Shaping a minibinder against a Robiginitomaculum transfer agent protein

Target, Transfer Agent from Robiginitomaculum sp.: MSTINRPRGETGLCINGKTYALCLTLGALAQIETVLETSSLDDLSARLRQLRAADVLMVLEALLMGGGNPLSEAELQAANIDPAQTASAIAQAFSSAMKDI

Starting binder, 78 residues: SNISVKEVLERLEKLKEFEDVVEFILEIAESFSKKEAKEFLKAIKEKIENGEYSVEESELFDSLIIFLLDVVEEELSQ

The two are predicted to dock like this:
């Protein structure tokens, strides 16, 4: 059983057989805006429709940092991660954070 | 299959929560052949892109669903 805390906006993702928390903290959001080169929520929304595989890894890296168990981009590139589960977990991390605002 | 695109879209329109839409998309990918699932997911994507359906009236949520649809469709194409 993972230590995912849903009331804090955390979601879980299995990476290499271990469940990691993802959380869209303010720090994670700032990192995502930096790597995706966006400056507003509207810019981010449009950019999310155009994510490429490398973008997904950078977003995931930021969310892992927000969840307290950071993995580097190099570790993520080497990891066994299910793409659909990754997209779902990212989407839910955003949804959880936005509903807390 | 026994389920049409029309029926899939009718089920989509009855969902009220973002999380339910996410789960519905994943269920489609798991429950149908790759060909059928891709057809259903394409129809859902077109409905959102055409402005005929919005997830909780949120541009961000619509974009997140499009992101998920694109990833799932790509995975089904592998």
């Amino acid at each position: 059983m993972s230590t995912i805390n849903r009331p804090r906006g955390e979601t879980g993702l299995c990476i290499n057989g271990k469940t990691y928390a993802l959380c869209l903290t303010l720090g994670a959001l700032a990192q995502i805006e930096t790597v995706l080169e966006t400056s507003s929520l509207d810019d981010l929304s449009a950019r999310l429709r155009q994510l490429r595989a490398a973008d997904v890894l950078m977003v995931l890296e930021a969310l892992l940092m927000g969840g307290g168990n950071p993995l580097s981009e190099a570790e993520l590139q080497a990891a066994n991660i299910d793409p659909a589960q990754t997209a779902s977990a990212i989407a839910q991390a955003f949804s959880s954070a936005m509903k807390d605002i | 299959s026994n389920i049409s695109v029309k029926e899939v879209l009718e089920r989509l329109e009855k969902l009220k929560e973002f999380e339910d839409v996410v789960e519905f998309i994943l269920e489609i990918a798991e429950s149908f052949s790759k060909k059928e699932a891709k057809e259903f997911l394409k129809a859902i994507k077109e409905k959102i892109e055409n402005g005929e359906y919005s997830v909780e009236e949120s541009e961000l949520f619509d974009s997140l669903i499009i992101f998920l649809l694109d990833v799932v469709e790509e995975e089904l194409s592998q």

The site is largely helical. Target L48, L51, V56, A87, I90, A91, F94 and M98 form a nonpolar surface, bordered by polar S45, R49, D82, S88, S95 and K99. The binder meets it mainly with helices 2 and 4. All structures and binding outcomes here are computed, not measured. Each mutant is made from and compared with the reference, the best design so far.

1. True or false: A29Y/L68E/E74D is predicted to bind less tightly than the reference. Binder L68 packs against target A87 and S88, while A29 and E74 make no steady contact. Prediction: True, far less tightly. No reliable pose emerges, so the contacts cannot say which substitution matters.

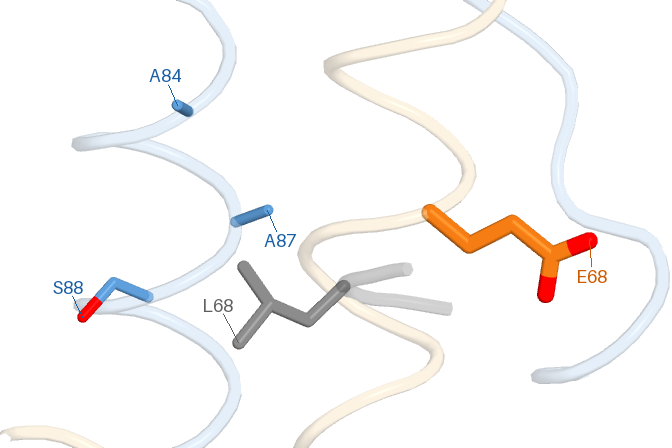
L68E overlaid on the reference pose near target A84, A87 and S88, with the old side chain gray, the new one orange and target residues blue. The close-ups each come from a single predicted structure, whose polar contacts are dashed; the discussion ignores those that don't recur across predictions.

2. Does E56K/S63T/L68E enhance modelled binding? Binder E56, in a loop, forms a salt bridge with target K99, S63 hydrogen-bonds to target S45 and R49, and L68 rests on target A87 and S88. Prediction: No, it greatly reduces binding. The pose is uncertain. Putting lysine opposite target K99 may cause repulsion, but that change is not isolated.

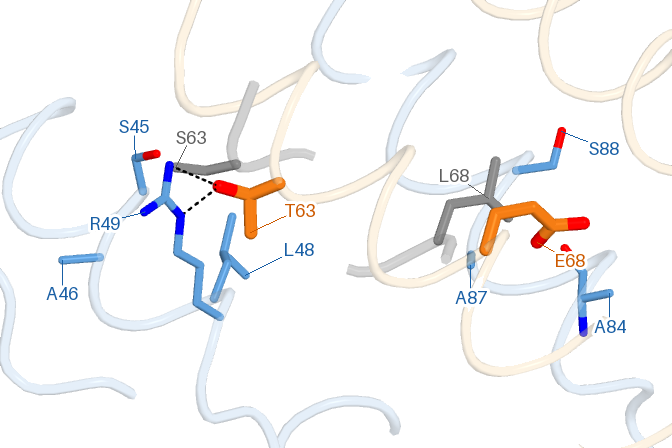
S63T and L68E near target S45, R49, A87 and S88.

3. Would D70N be preferred over the reference? Binder D70, on helix 4, only grazes target R49. Prediction: Yes, it binds better and becomes the reference. N70 hydrogen-bonds to the backbone of target R49, and binder V71 and E74 gain contacts with target A53. Unlike aspartate, asparagine can donate a hydrogen bond to a backbone carbonyl, which probably helps seat this end of the helix.

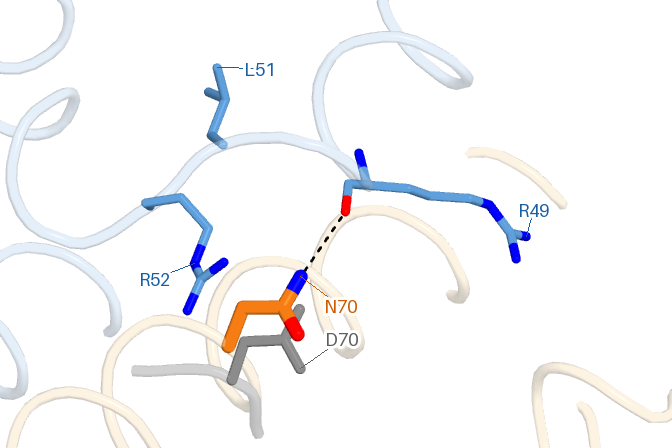
D70N near target R49, L51 and R52.

4. Where does L64K/I66F/L68V stand relative to the reference? Binder L64 sits against target L48, A91 and F94, I66 against target R49, and L68 against target A87 and S88. Prediction: Far behind. K64 hydrogen-bonds to target S95 but leaves L48 and F94. F66 stays on target R49, and V68 keeps only target A87. A charge in the nonpolar center is a plausible cost.

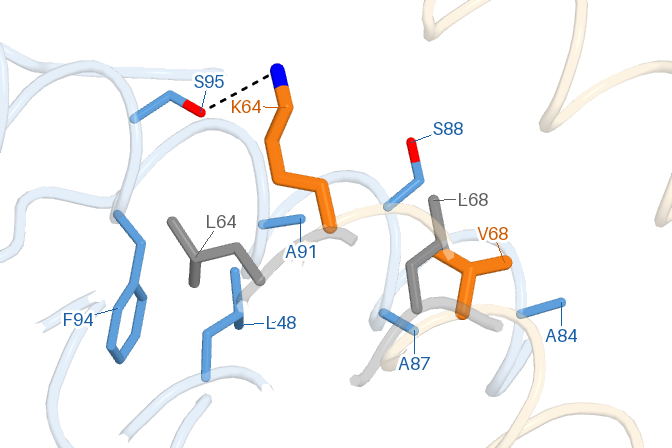
L64K and L68V near target L48, A87, A91, F94 and S95.

5. True or false: F61M/N70M/E75K is predicted to bind less tightly than the reference. Binder F61 covers target S95, M98 and K99, N70 bonds to the target R49 backbone, and E75 lies near the like-charged target D82. Prediction: True, much less tightly. K75 gains a salt bridge to target D82, but M61 retains only target S95. M70 cannot make asparagine's hydrogen bond, and contacts with target A53 fall away. These losses seem to outweigh the new charge pair.

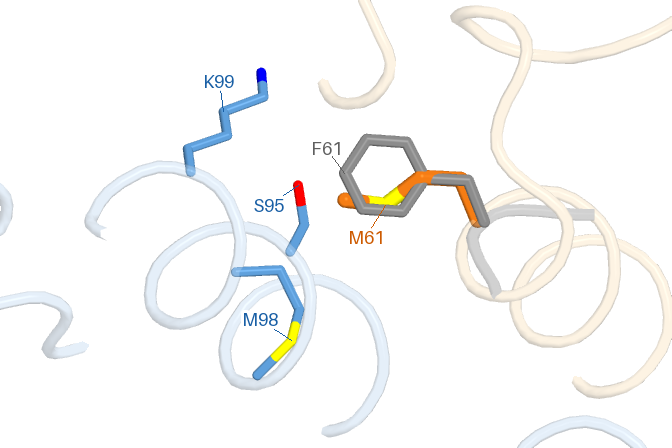
F61M near target S95, M98 and K99.

6. Does S63G enhance modelled binding? Binder S63 packs against and hydrogen-bonds to target S45 and R49. Prediction: No, binding is about the same, and the reference stays. G63 hardly reaches the target, but the binder L60 backbone now bonds to target S45, and binder F67 gains target L48. These contacts may offset the missing hydroxyl.

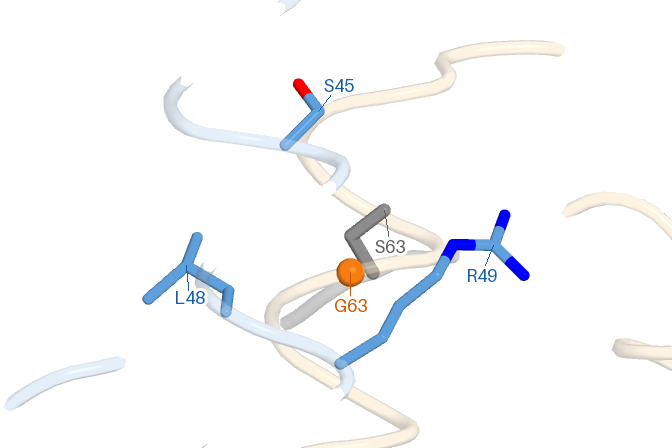
S63G near target S45, L48 and R49.

7. Would S63T be preferred over the reference? It replaces the same binder serine, bonded to target S45 and R49. Prediction: No, the reference binds better. T63 keeps the bond to target R49 but not those to S45, and binder F61 slips off target M98. Since glycine is tolerated, the likely trouble is too little room for threonine's branched side chain.

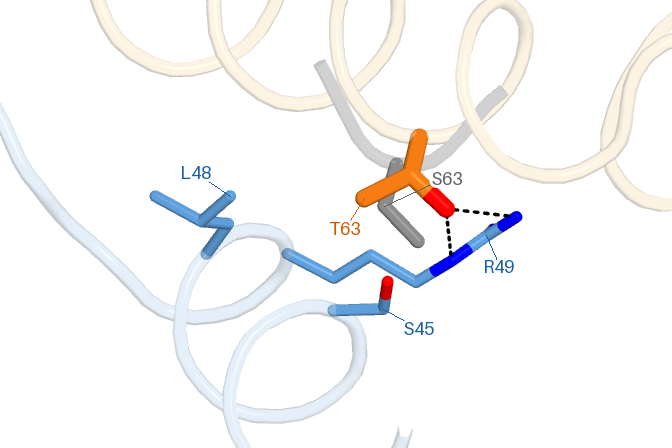
S63T near target S45, L48 and R49.

8. Where does E23L/E30P/E74L stand against the reference? Binder E23 has no steady partner, E30 brushes target Q85, and E74 pairs with target R52 and bonds to the target A53 backbone. Prediction: Far behind, with no dependable pose. Leucine cannot make E74's polar contacts, and proline may distort helix 2. Either could contribute.

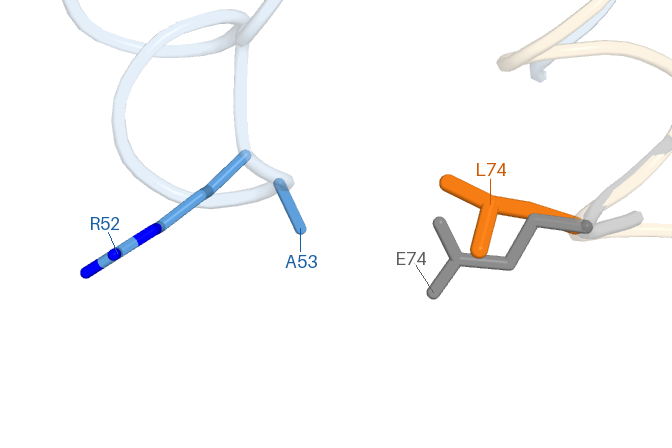
E74L near target R52 and A53.

9. True or false: L26E/E27M/F61M is predicted to bind less tightly than the reference. Binder L26 touches target S88, E27 has no lasting contact, and F61 spans target S95, M98 and K99. Prediction: False; binding is roughly equal, and the reference stays. E26 hydrogen-bonds to target S88, M27 remains unengaged, and M61 holds target S95 and K99. Methionine is tolerable at 61 in this company, so it may not explain mutant 5.

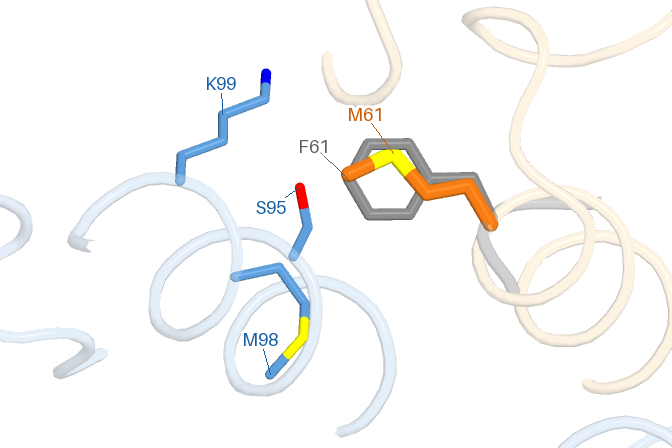
F61M beside target S95, M98 and K99.

10. Does A29Y/L68E/E75V enhance modelled binding? Binder A29 has no steady contact, L68 lies on target A87 and S88, and E75 is near target D82. Prediction: Yes, it enhances binding, and all three substitutions join the reference. Y29 packs on target D82 and A84 and hydrogen-bonds to D82. E68 keeps leucine's contacts and adds a bond to target S88. V75 packs on target P83, presumably also relieving repulsion from D82. Mutant 1 shares A29Y and L68E but carries E74D and lacks N70 and V75, so the pair's value appears to depend on its neighbors.

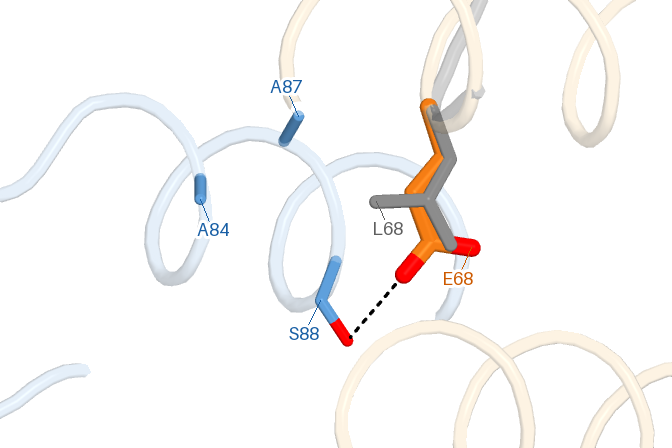
L68E near target A84, A87 and S88.

11. Would E59T/F67L/V72W be preferred over the reference? Binder E59 skims target S45 and R49, F67 contacts target L48, L51, V56, A87 and I90, and V72 meets target A84. Prediction: No, the reference binds far better. T59 stays marginal and W72 remains on target A84, while L67 reaches only target L48 and L51. Leucine probably underfills the ring's space, though tryptophan's bulk could also interfere.

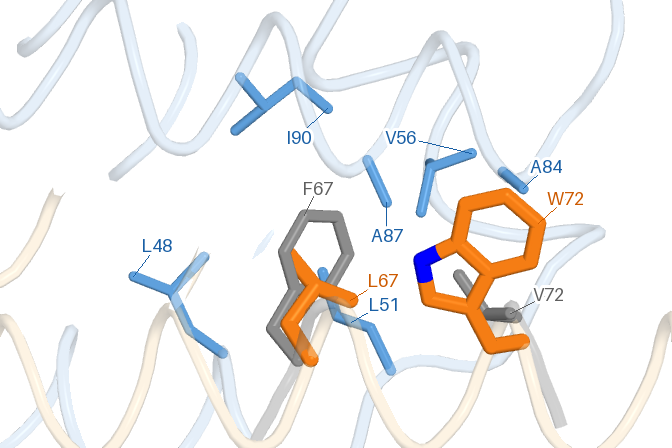
F67L and V72W near target L48, L51, V56, A84, A87 and I90.

12. Where does Y29K/E68M/V71S stand relative to the reference? Binder Y29 bonds to target D82, E68 bonds to target S88, and V71 nestles among target R52, A53, V56, P83 and A87. Prediction: Far behind. K29 touches target A84 without pairing with D82, M68 rests on target S88 without a hydrogen bond, and S71 merely grazes target A87. Lost bonds and lost nonpolar packing likely share the cost.

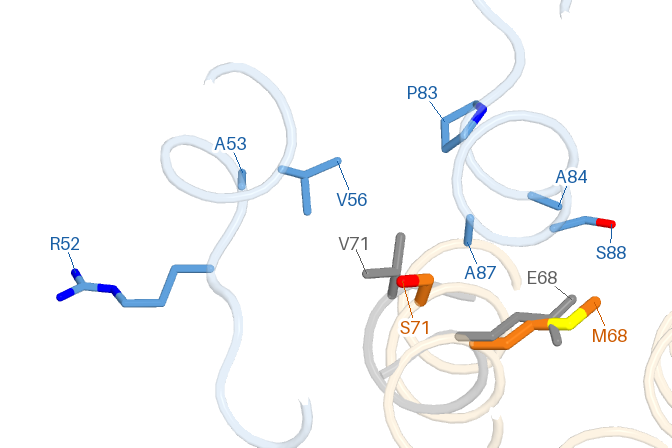
V71S and E68M near target A53, V56, P83, A87 and S88.

13. True or false: I66Q is predicted to bind less tightly than the reference. Binder I66 leans on target R49. Prediction: False; the two are about equal, and I66 is kept. Q66 leans on the same arginine, suggesting that this edge position accepts polar as well as nonpolar side chains.

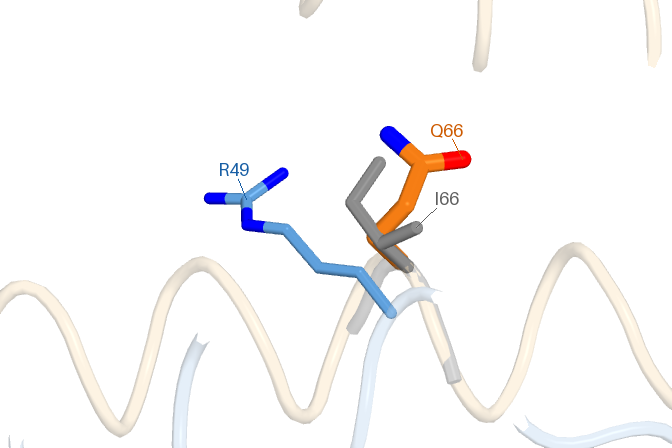
I66Q beside target R49.

14. Does L60M enhance modelled binding? Binder L60, early in helix 4, packs against target M98. Prediction: No, binding is essentially unaltered, and L60 is kept. M60 reaches target L41, L44 and S45 as well as M98. The contacts do not explain why this wider reach brings no gain.

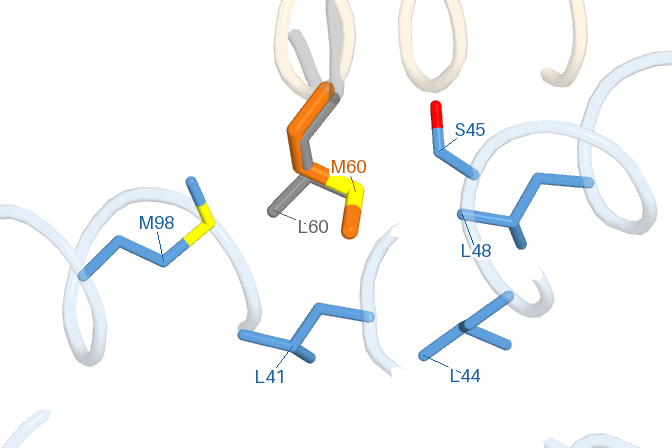
L60M near target L41, L44, S45 and M98.

15. Would E56F/L64I/E68I be preferred over the reference? Binder E56 pairs with target K99, L64 contacts target L48, A91 and F94, and E68 bonds to target S88. Prediction: No, the reference binds much better. F56 only packs on target K99, I64 misses target L48, and I68 shifts to target A87 and A91. Nonpolar contact apparently fails to replace the salt bridge, hydrogen bond and leucine's fit.

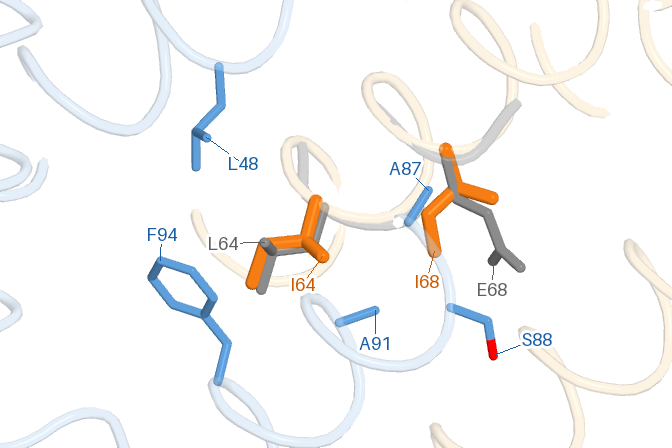
L64I and E68I near target L48, A87, S88, A91 and F94.

16. Where does V72S stand against the reference? Binder V72, on helix 4, packs against target A84. Prediction: Far behind, and the complex cannot be placed with confidence. One small contact hardly explains so large a loss. Valine may also help hold the binder's own helices together.

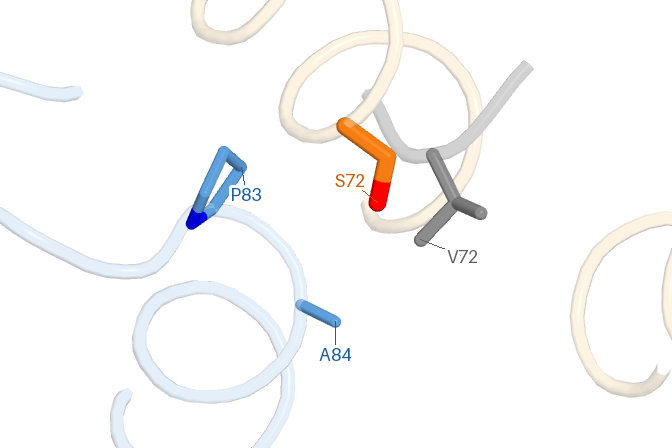
V72S near target P83 and A84.

17. True or false: E59I/S63E/E68D is predicted to bind less tightly than the reference. Binder E59 lightly brushes target S45 and R49, S63 bonds to both, and E68 bonds to target S88. Prediction: True, by a wide margin. No trustworthy pose forms. Glutamate may crowd position 63, as threonine seems to, and the shorter D68 may fall short of target S88.

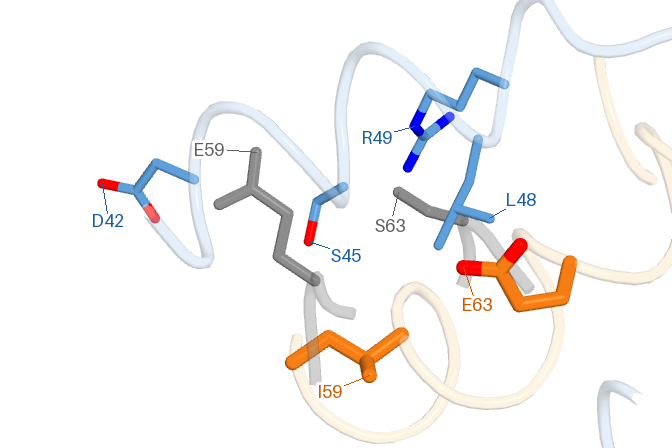
S63E and E59I overlaid on the reference pose near target D42, S45, L48 and R49.

18. Does F61Y/L64M/E68S enhance modelled binding? Binder F61 lies across target S95, M98 and K99, L64 on target L48, A91 and F94, and E68 on target A87 and S88. Prediction: No, it sharply reduces binding. M64 adds target I90, but Y61 leaves target K99, S68 makes only faint contact, and binder E19 loses contacts with target Q92 and K99. Serine looks too short at 68, although it is not tested alone.

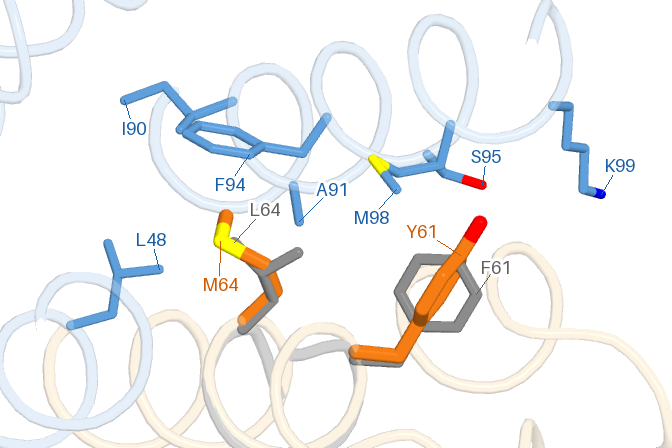
L64M and F61Y near target L48, I90, F94, S95, M98 and K99.

19. Would E23H/F61H/F67R be preferred over the reference? Binder E23 just reaches target Q92, F61 covers target S95, M98 and K99, and F67 sits among target L48, L51, V56, A87 and I90. Prediction: No, the reference binds far better. The mutant has no reliable pose. Burying arginine among nonpolar residues is a likely penalty, and the more polar H61 may add to it.

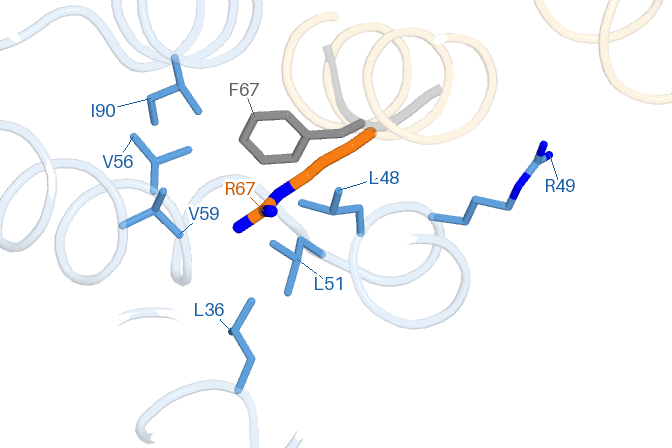
F67R overlaid on the reference pose near target L48, L51, V56 and I90.

The best design overall is mutant 10, carrying A29Y, L68E, D70N and E75V. It has a confidently modelled interface and is predicted to bind far better than the starting binder.

Final binder: SNISVKEVLERLEKLKEFEDVVEFILEIYESFSKKEAKEFLKAIKEKIENGEYSVEESELFDSLIIFELNVVEEVLSQ

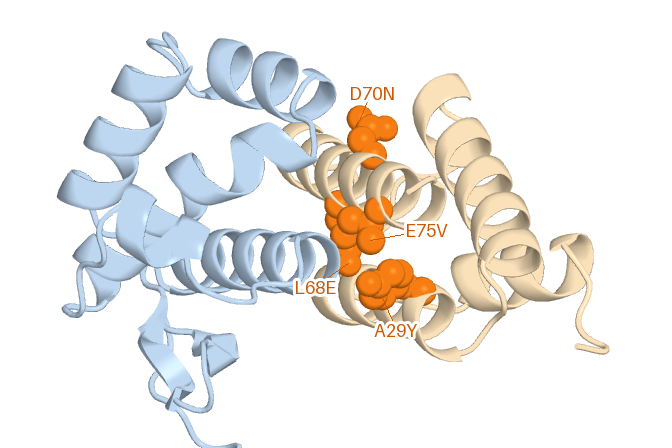
The whole final complex, with the target pale blue, the binder pale orange and side chains that differ from the start as orange spheres.

The predictions favor a nonpolar core on binder helix 4: leucine at 64 against target L48, A91 and F94, phenylalanine at 67 against target L51, V56 and I90, and valines at 71 and 72 against the target's P83 to A87 stretch. Binder F61 covers target S95, M98 and K99, with methionine tolerated in one combination. Positions 60 and 66 allow some variation.

Around that core, the predictions favor well-matched polar groups: binder N70 for the target R49 backbone, E74 for target R52 and A53, and E19 and E56 for target K99. Binder Y29, E68 and V75 are favored together, facing target D82, S88 and P83. Position 63 does best small, as serine or glycine.

The clearest things to avoid are threonine at binder 63 and serine at 72, each unfavorable on its own. Charges at 64 or 67, smaller side chains at 67 or 71, and loss of the acid at 56 also accompany much weaker predicted binding, though only alongside other substitutions.